Biochemist: A phenylalanine in a cysteine- and glycine-flanked loop is the most distinctive feature of this site, with a second phenylalanine just two residues along. The target is Lcl C-terminal domain-containing protein from Betaproteobacteria, possibly one domain of it, and the binder is an antibody Fv.

Target sequence: MVYDRAADLTWLIDWNAAAGSAFDDGSSAQDGRMSWASAMAWADALQWGGVDDWRLPTAVPCFGFGCQNSEIGRLWYEVLGNRAGLPAVNTEPFEHVAFAPYWTGTAQAGAPAQAWYFNTLGGSQNLLPLAAQAHAVAVRQGDVLSQVPEPPMAWLALAGLAITACASRRLRPAAQP

Starting heavy and light chains: VH: EVQLVESGGGLVQPKGSLKLSCAASGFIFSIFSMNWVRQAPGKGLEWVARIEDKTLSYVTYYADSVKDRFTISRDDSQSMLYLQMNNLKTEDTAMYYCVRDYGDYWGQGTSVTVSS VL: DIQMTQSPASLSASVGETVTITCRASGNIFNDLAWFQQKQGKSPQLLVYNANNLKDGVPSRFSGSGSGTQYSLKINSLQPEDFGSYYCQHLTFFPYTFGGGTKLEIK

Backbone model:
Amino acid sequence: MVYDRAADLTWLIDWNAAAGSAFDDGSSAQDGRMSWASAMAWADALQWGGVDDWRLPTAVPCFGFGCQNSEIGRLWYEVLGNRAGLPAVNTEPFEHVAFAPYWTGTAQAGAPAQAWYFNTLGGSQNLLPLAAQAHAVAVRQGDVLSQVPEPPMAWLALAGLAITACASRRLRPAAQP
Amino acid sequence: EVQLVESGGGLVQPKGSLKLSCAASGFIFSIFSMNWVRQAPGKGLEWVARIEDKTLSYVTYYADSVKDRFTISRDDSQSMLYLQMNNLKTEDTAMYYCVRDYGDYWGQGTSVTVSS
Amino acid sequence: DIQMTQSPASLSASVGETVTITCRASGNIFNDLAWFQQKQGKSPQLLVYNANNLKDGVPSRFSGSGSGTQYSLKINSLQPEDFGSYYCQHLTFFPYTFGGGTKLEIK
Repeated sequence: MVYDRAADLTWLIDWNAAAGSAFDDGSSAQDGRMSWASAMAWADALQWGGVDDWRLPTAVPCFGFGCQNSEIGRLWYEVLGNRAGLPAVNTEPFEHVAFAPYWTGTAQAGAPAQAWYFNTLGGSQNLLPLAAQAHAVAVRQGDVLSQVPEPPMAWLALAGLAITACASRRLRPAAQP
Repeated sequence: EVQLVESGGGLVQPKGSLKLSCAASGFIFSIFSMNWVRQAPGKGLEWVARIEDKTLSYVTYYADSVKDRFTISRDDSQSMLYLQMNNLKTEDTAMYYCVRDYGDYWGQGTSVTVSS
Repeated sequence: DIQMTQSPASLSASVGETVTITCRASGNIFNDLAWFQQKQGKSPQLLVYNANNLKDGVPSRFSGSGSGTQYSLKINSLQPEDFGSYYCQHLTFFPYTFGGGTKLEIK
């Protein structure tokens, strides 16, 4: 697991974790590509690192390259420093990153119904029909380490200034049981 | 300095064939889906065809007016986009534009005239 | 198929005036709409994408707005270089249809 402090999100470190699972319903049971419904079910069923509140990342509607307001887009562009329309140069600390469409959990009504995807090949975002095949990655709110009790506000004032956290763009492994 | 340069236009008789090319430079071609858009003389714009990048398995889409007559293709190793046009009709007479992805860059166009 | 109804088909205006061009989609296009400008004898150029985002280098007197099925391009304080043809295009469902165009002429 990988914690992004600025967004207060924990990401699954393995971006191909659904490959070979019962949810991998693409053209091969080993390719990690699945329908939107299967990707949603996979994230909902996922139990990893002592937590079970995993979900697909969300999207803000945005078409094309440079969409930075979606959870994957923010990670890809702002945290990892990748550039729109260029190959990714930074994927660490993540493992098994496909350079291909990844589903978001954000669907749009229509005929056919569609969901937003983020394509890690060049950083584009668009809609695909729910039956199309794409990869999945999971995210959850908060850090596993955030279970440590926070000191009272008066205690922090006495201990000195809580410096506004420098926006750390570096990720760290989340604690594992 | 993104550049798209179309070629291969000309005069052709009805039911004839023609192949358009588009040479791309100034960007990594394989990342982008590509389109052909046409404009008949004195008329508006008409989207003709699209080919996706390799991550979407090079899936192709066509306007109904050209389906089964035109074939869009690409060569990522040479940064080339193509449009094979068969069974041409007079209504295919237009300026043909090579268009990157969602329209952020357009070529200068190549003219196709279908006339008996 | 989504049909794009663009209006007006032609418009006469003077330098310094403000004009609005509208585009109606036959179904929701989720702000996946682009506006293009085509000057006489030239290729089209992208002005606005995602309904309301200006492409880099486009003057701020251009603005896009709308949602759902109704979209507009507004040009404040027209300049001589703004005369030409304007097209909307949706990018949501294939086919990626254009509006019929608006020819903006000097009065």

Residues are numbered sequentially along each chain. What are we judging by?

Structural biologist: Computation alone. Nothing has been measured in a lab: the structures are modelled, and each effect is called from a structure prediction model's score for the interface. Whether any design really binds is unknown.

In the starting model, target F63 meets heavy Y102 and light D32, N50 and L91. Heavy I31 and F32 cover target F65 and its neighbours, while heavy T55 and L56 reach target N119, L121, P101 and L128.

Biochemist: Start with light F30 in CDR-L1, which lies against target Q108. Does F30L make the binder bind better?

Structural biologist: Yes, predicted binding goes up plainly, and F30L becomes the reference. L30 keeps Q108 and adds target F63, although heavy Y102 loses F63 and G64. A smaller, flexible greasy side chain may fit better between a polar residue and an aromatic one.

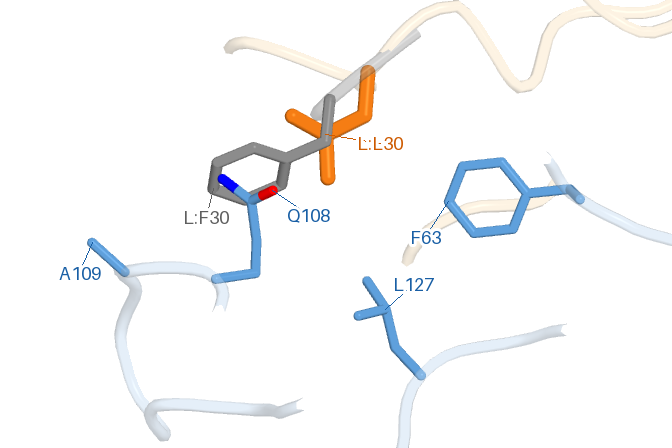
Close-up of light F30L with target F63 and Q108; the old side chain is gray, the new one orange and the target's residues blue. These views use one predicted model apiece and draw its polar contacts as dashes; the description keeps to bonds found in a majority of the models.

Biochemist: Next, heavy D53 in CDR-H2, at the margin of target N119 and L121. Your verdict on D53G: tighter, looser or the same?

Structural biologist: Much looser, by prediction, so the reference stands. The model no longer settles on a way of docking the antibody. D53 makes only slight contact, so the contacts don't explain so large a drop; glycine's extra backbone freedom may contribute.

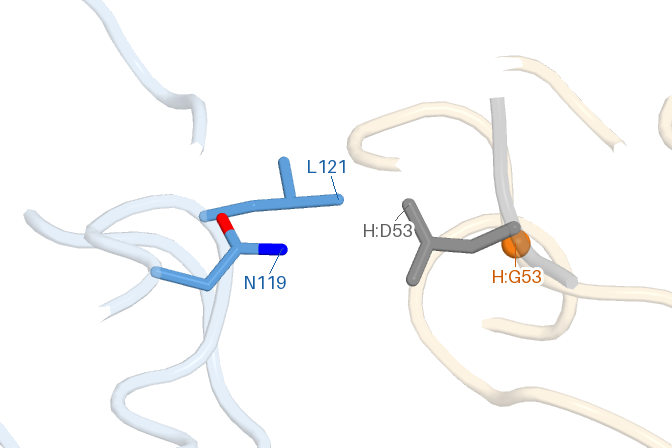
Heavy D53G laid onto the earlier design's pose, with target N119 and L121.

Biochemist: Two positions along is heavy T55, which lies against target A100, P101 and L121 and hydrogen-bonds to N119. Does T55M weaken or strengthen the association?

Structural biologist: It weakens it severely in the prediction, and the reference is unchanged. No reliable docked arrangement remains. Methionine is bulkier and lacks threonine's hydroxyl, so losing the polar link to N119 is a likely part of the problem.

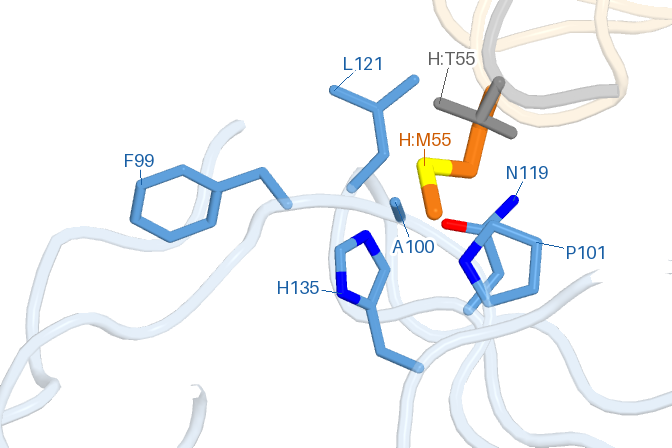
Heavy T55M laid onto the earlier design's pose, with target A100, P101, N119 and L121.

Biochemist: Now a joint design: heavy D101F + light L30Y + D32E + N50G. What does it do to binding?

Structural biologist: It is predicted to weaken binding greatly, and the reference stays. In the reference, L30 and D32 touch target F63, the N50 side chain hydrogen-bonds to F63's backbone, and D101 just reaches F65. None of these contacts can be relied on afterwards. Glycine has no side chain to replace N50's hydrogen bond, but the four replacements can't be separated.

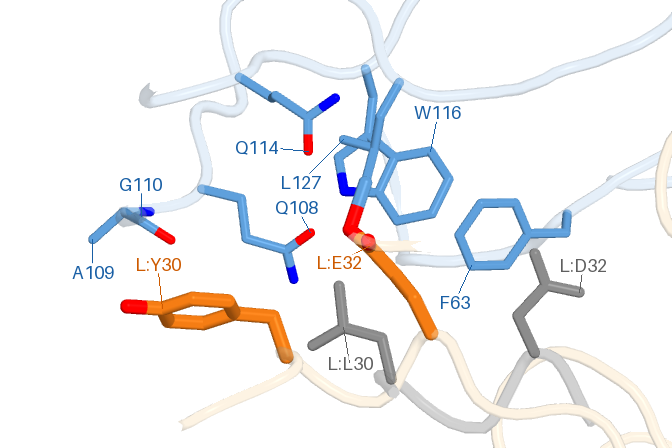
Close-up of light L30Y and D32E with target F63 and Q108.

Biochemist: Heavy I31, in CDR-H1, sits among target F65, G85, L86, P87 and L121. What would you expect I31P to do?

Structural biologist: Probably weaken binding a great deal, on the prediction; the reference is kept. The model loses its defined docking. Proline is rigid and has a smaller greasy surface than isoleucine, which may disturb both the loop and its packing.

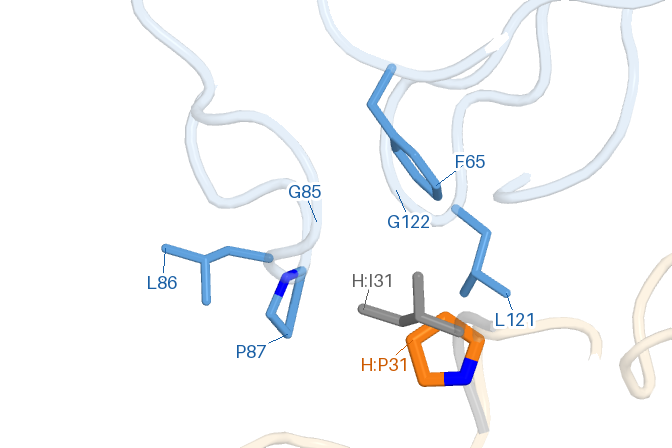
Heavy I31P laid onto the earlier design's pose, with target F65, L86, P87 and L121.

Biochemist: Take heavy D101 alone, in CDR-H3 at the edge of target F65. Does D101R improve binding?

Structural biologist: No, it is predicted to bind far worse, and the reference holds. The docked arrangement becomes uncertain. Arginine reverses the charge and adds length, which may be poorly tolerated there, though D101's slight contact with F65 doesn't account for the scale of the loss.

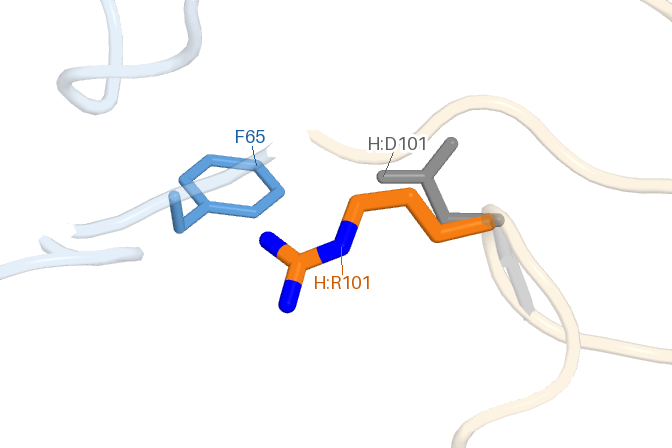
Heavy D101R laid onto the earlier design's pose, with target F65.

Biochemist: Another joint design: heavy L56Y + D101W + light D32V + N50M. Tighter, looser or the same?

Structural biologist: Much looser, as modelled, so the reference remains. L56 had covered target P101, Y117 and L128, while D32 and N50 held F63; the prediction now supports no particular docking. Methionine cannot replace asparagine's polar side-chain link to the F63 backbone, but no single replacement can be blamed.

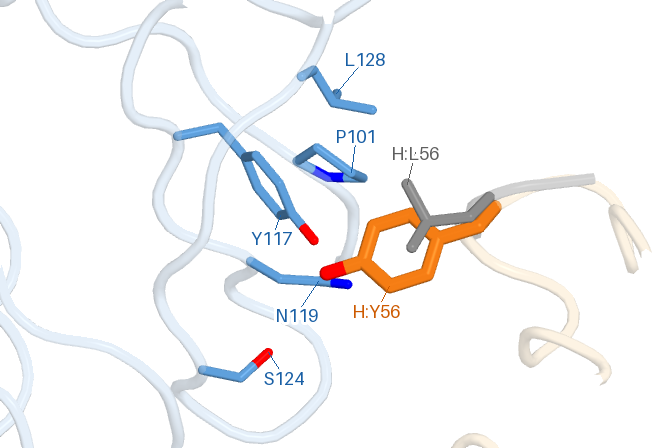
Heavy L56Y laid onto the earlier design's pose, with target P101, Y117 and L128.

Biochemist: Then heavy L56 on its own, in CDR-H2. Does L56W weaken or strengthen the association?

Structural biologist: It weakens it sharply, by prediction, and isn't carried forward. Leucine's contacts with target P101, Y117 and L128 give way to an unsettled interface. Tryptophan is also greasy but much larger, so size is the likelier difficulty.

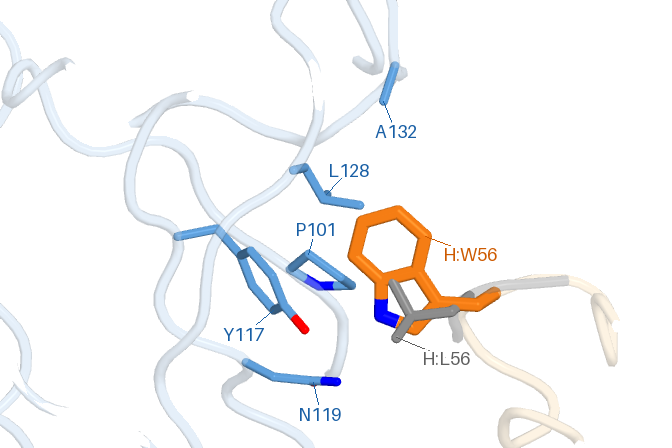
Heavy L56W laid onto the earlier design's pose, with target P101, Y117 and L128.

Biochemist: Heavy F32, in CDR-H1, rests on target F65 and G85. What does F32T do?

Structural biologist: It is predicted to weaken binding heavily, leaving the reference as it was. The contacts with F65 and G85 can no longer be placed with confidence. Threonine is smaller and not aromatic, so it probably covers F65 poorly.

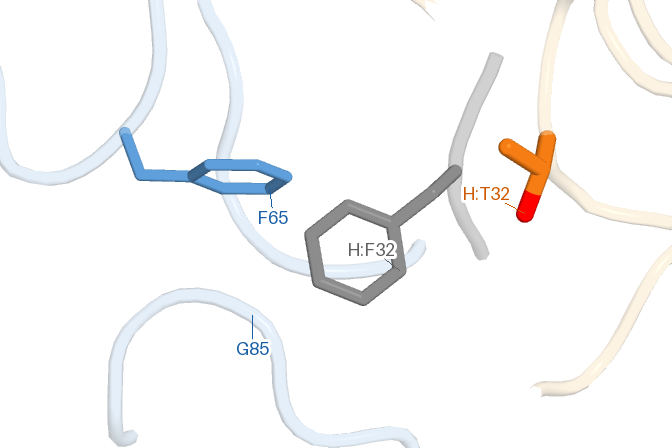
Close-up of heavy F32T with target F65 and G85.

Biochemist: Return to heavy I31 with a gentler change, I31L. What would you expect?

Structural biologist: Probably a large weakening, according to the prediction; isoleucine stays in the reference. Leucine still touches target L86, P87 and L121 but loses F65 and G85. The two side chains are equally greasy, so the difference in branching may matter here.

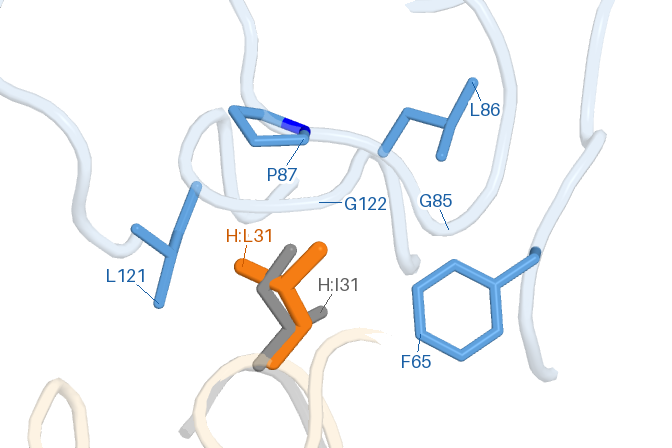
Close-up of heavy I31L with target F65, G85, L86, P87 and L121.

Biochemist: Heavy S57, at the end of CDR-H2, only brushes target R33. Does S57E make the binder bind better?

Structural biologist: No, predicted binding stays about the same, so serine is retained. E57 does form a salt bridge with R33, as opposite charges would allow. Perhaps the cost of stripping water from both charges cancels the gain.

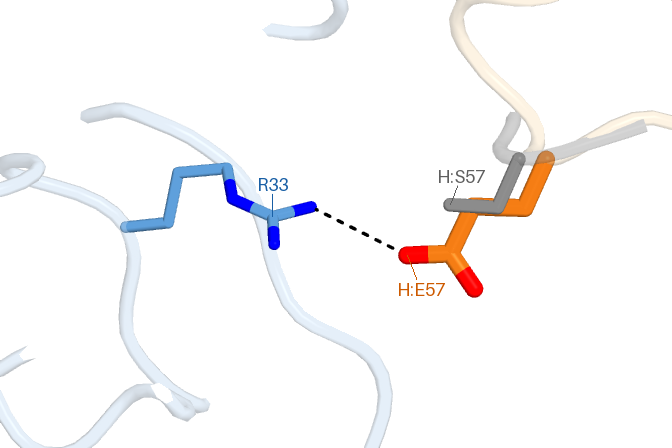
Close-up of heavy S57E with target R33.

Biochemist: Back to light L30, which touches target F63 and Q108. Is L30E tighter, looser or the same?

Structural biologist: Tighter, by a plain margin in the prediction, and E30 enters the reference. It gives up F63 but hydrogen-bonds to Q108, a reasonable polar match. Elsewhere, heavy Y102 regains F63 and G64, and light D32 adds target W116.

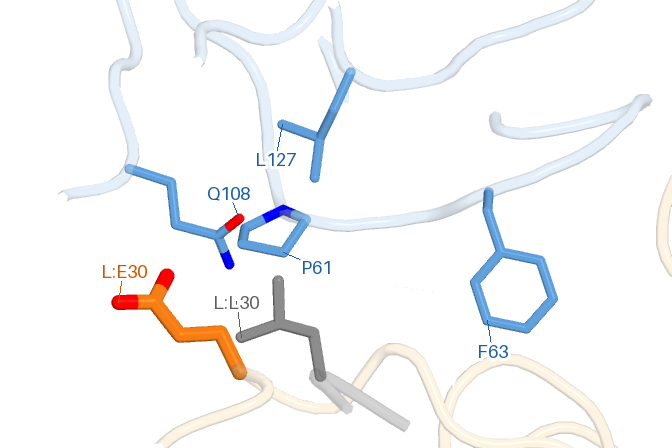
Close-up of light L30E with target F63 and Q108.

Biochemist: From that reference, try heavy I28T + Y102Q + light E30L + D32N. Does this weaken or strengthen the association?

Structural biologist: It strengthens it plainly, as predicted, and all four replacements are carried forward. T28 keeps target P87, Q102 only skims F63 and G64, L30 again touches F63 and Q108, and N32 keeps F63 but not W116. Light Y49 and L91 also leave F63, and N50 leaves C62. With contacts lost overall, the map doesn't explain the gain, nor does it show which replacement matters.

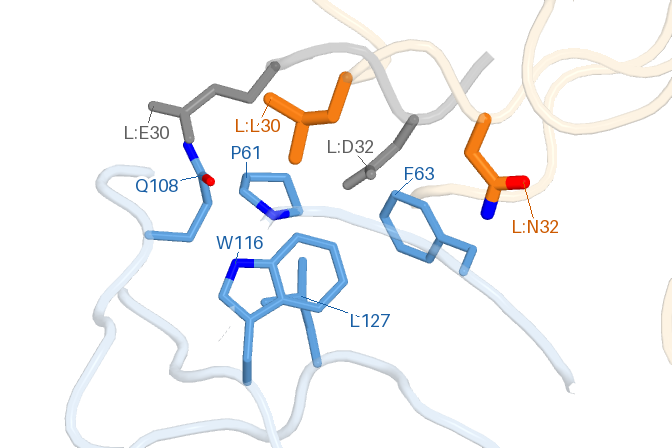
Close-up of light E30L and D32N with target F63, Q108 and W116.

Biochemist: Now heavy S57D + D101E + light L30G + N31D. What does that do to binding?

Structural biologist: It is predicted to weaken binding greatly, so the reference is unchanged. D57 gains a salt bridge with target R33 and E101 packs against F65, but G30 loses Q108 and merely grazes F63. Heavy I31 also loses G85, while position 31 of the light chain touches nothing steadily either way. Glycine's missing side chain is a plausible weakness, though the replacements came together.

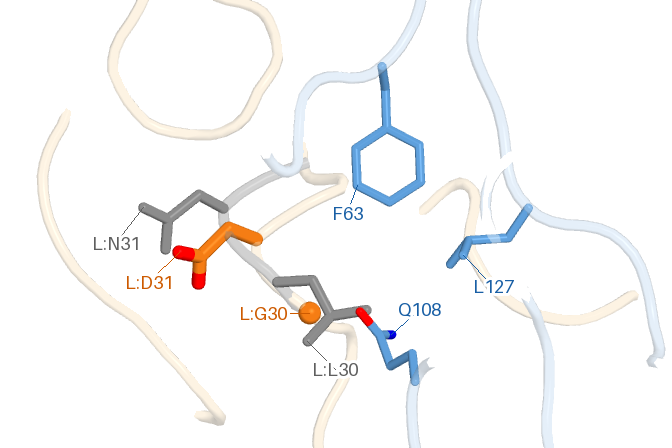
Close-up of light L30G and N31D with target F63 and Q108.

Biochemist: And heavy T55S + Q102N + light N32D + N53T?

Structural biologist: Probably much weaker binding, on the prediction; the reference stays. S55 keeps the hydrogen bond to target N119 and contacts with A100 and L121, but loses P101. N102 loses its faint touch on F63 and G64, D32 still meets F63, and position 53 has no steady contact before or after. These small shifts don't explain the large drop, and its source can't be assigned.

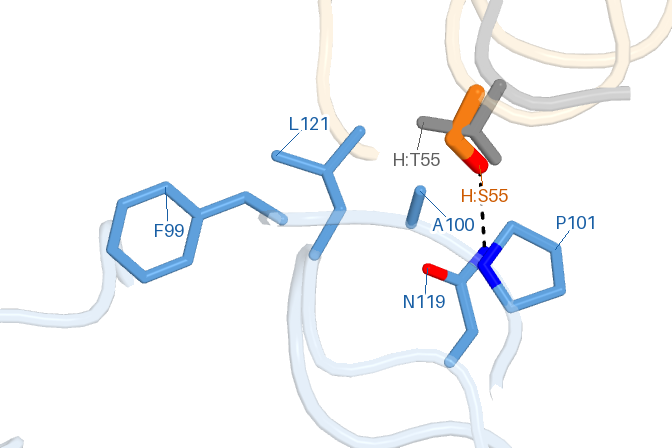
Close-up of heavy T55S with target A100, P101, N119 and L121.

Biochemist: Which design finishes as the overall best?

Structural biologist: The one carrying heavy I28T + Y102Q and light F30L + D32N relative to the start. Its predicted binding is far better than the starting design's, with a confidently modelled interface.

Final heavy and light chains: VH: EVQLVESGGGLVQPKGSLKLSCAASGFTFSIFSMNWVRQAPGKGLEWVARIEDKTLSYVTYYADSVKDRFTISRDDSQSMLYLQMNNLKTEDTAMYYCVRDQGDYWGQGTSVTVSS VL: DIQMTQSPASLSASVGETVTITCRASGNILNNLAWFQQKQGKSPQLLVYNANNLKDGVPSRFSGSGSGTQYSLKINSLQPEDFGSYYCQHLTFFPYTFGGGTKLEIK

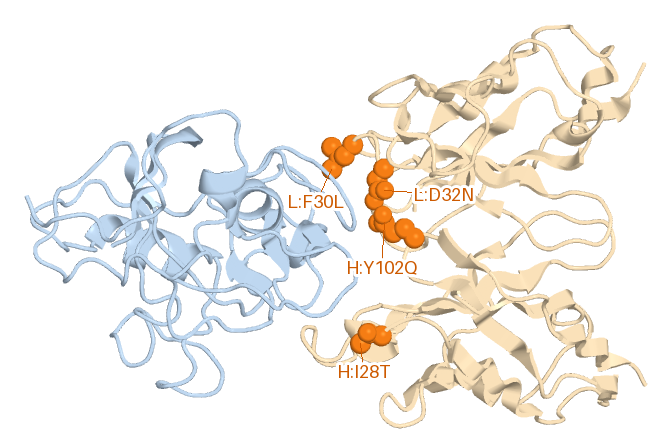
The whole final complex, with the target pale blue, the binder pale orange and the side chains that differ from the start as orange spheres.

Biochemist: So what does this target want from a binder?

Structural biologist: The predictions favor a snug greasy surface with a few well-placed polar groups. On the heavy chain, keep I31 against target F65, L86, P87 and L121, since even leucine scores far worse. Keep aromatic F32 over F65 and G85, and medium-sized L56 by P101, Y117 and L128; tryptophan there is strongly disfavored. At 55, threonine combines packing with a hydrogen bond to N119. Methionine is disfavored, while serine remains unresolved because it was tested only in company.

On the light chain, position 30 should reach Q108: leucine and glutamate both do well, depending on the background. N32 and N50 suit the F63 loop in the best design, but neither has been isolated.

Avoid D53G and D101R, even though the original aspartates make little contact. And don't count on a new salt bridge to R33: S57E forms one without any predicted gain.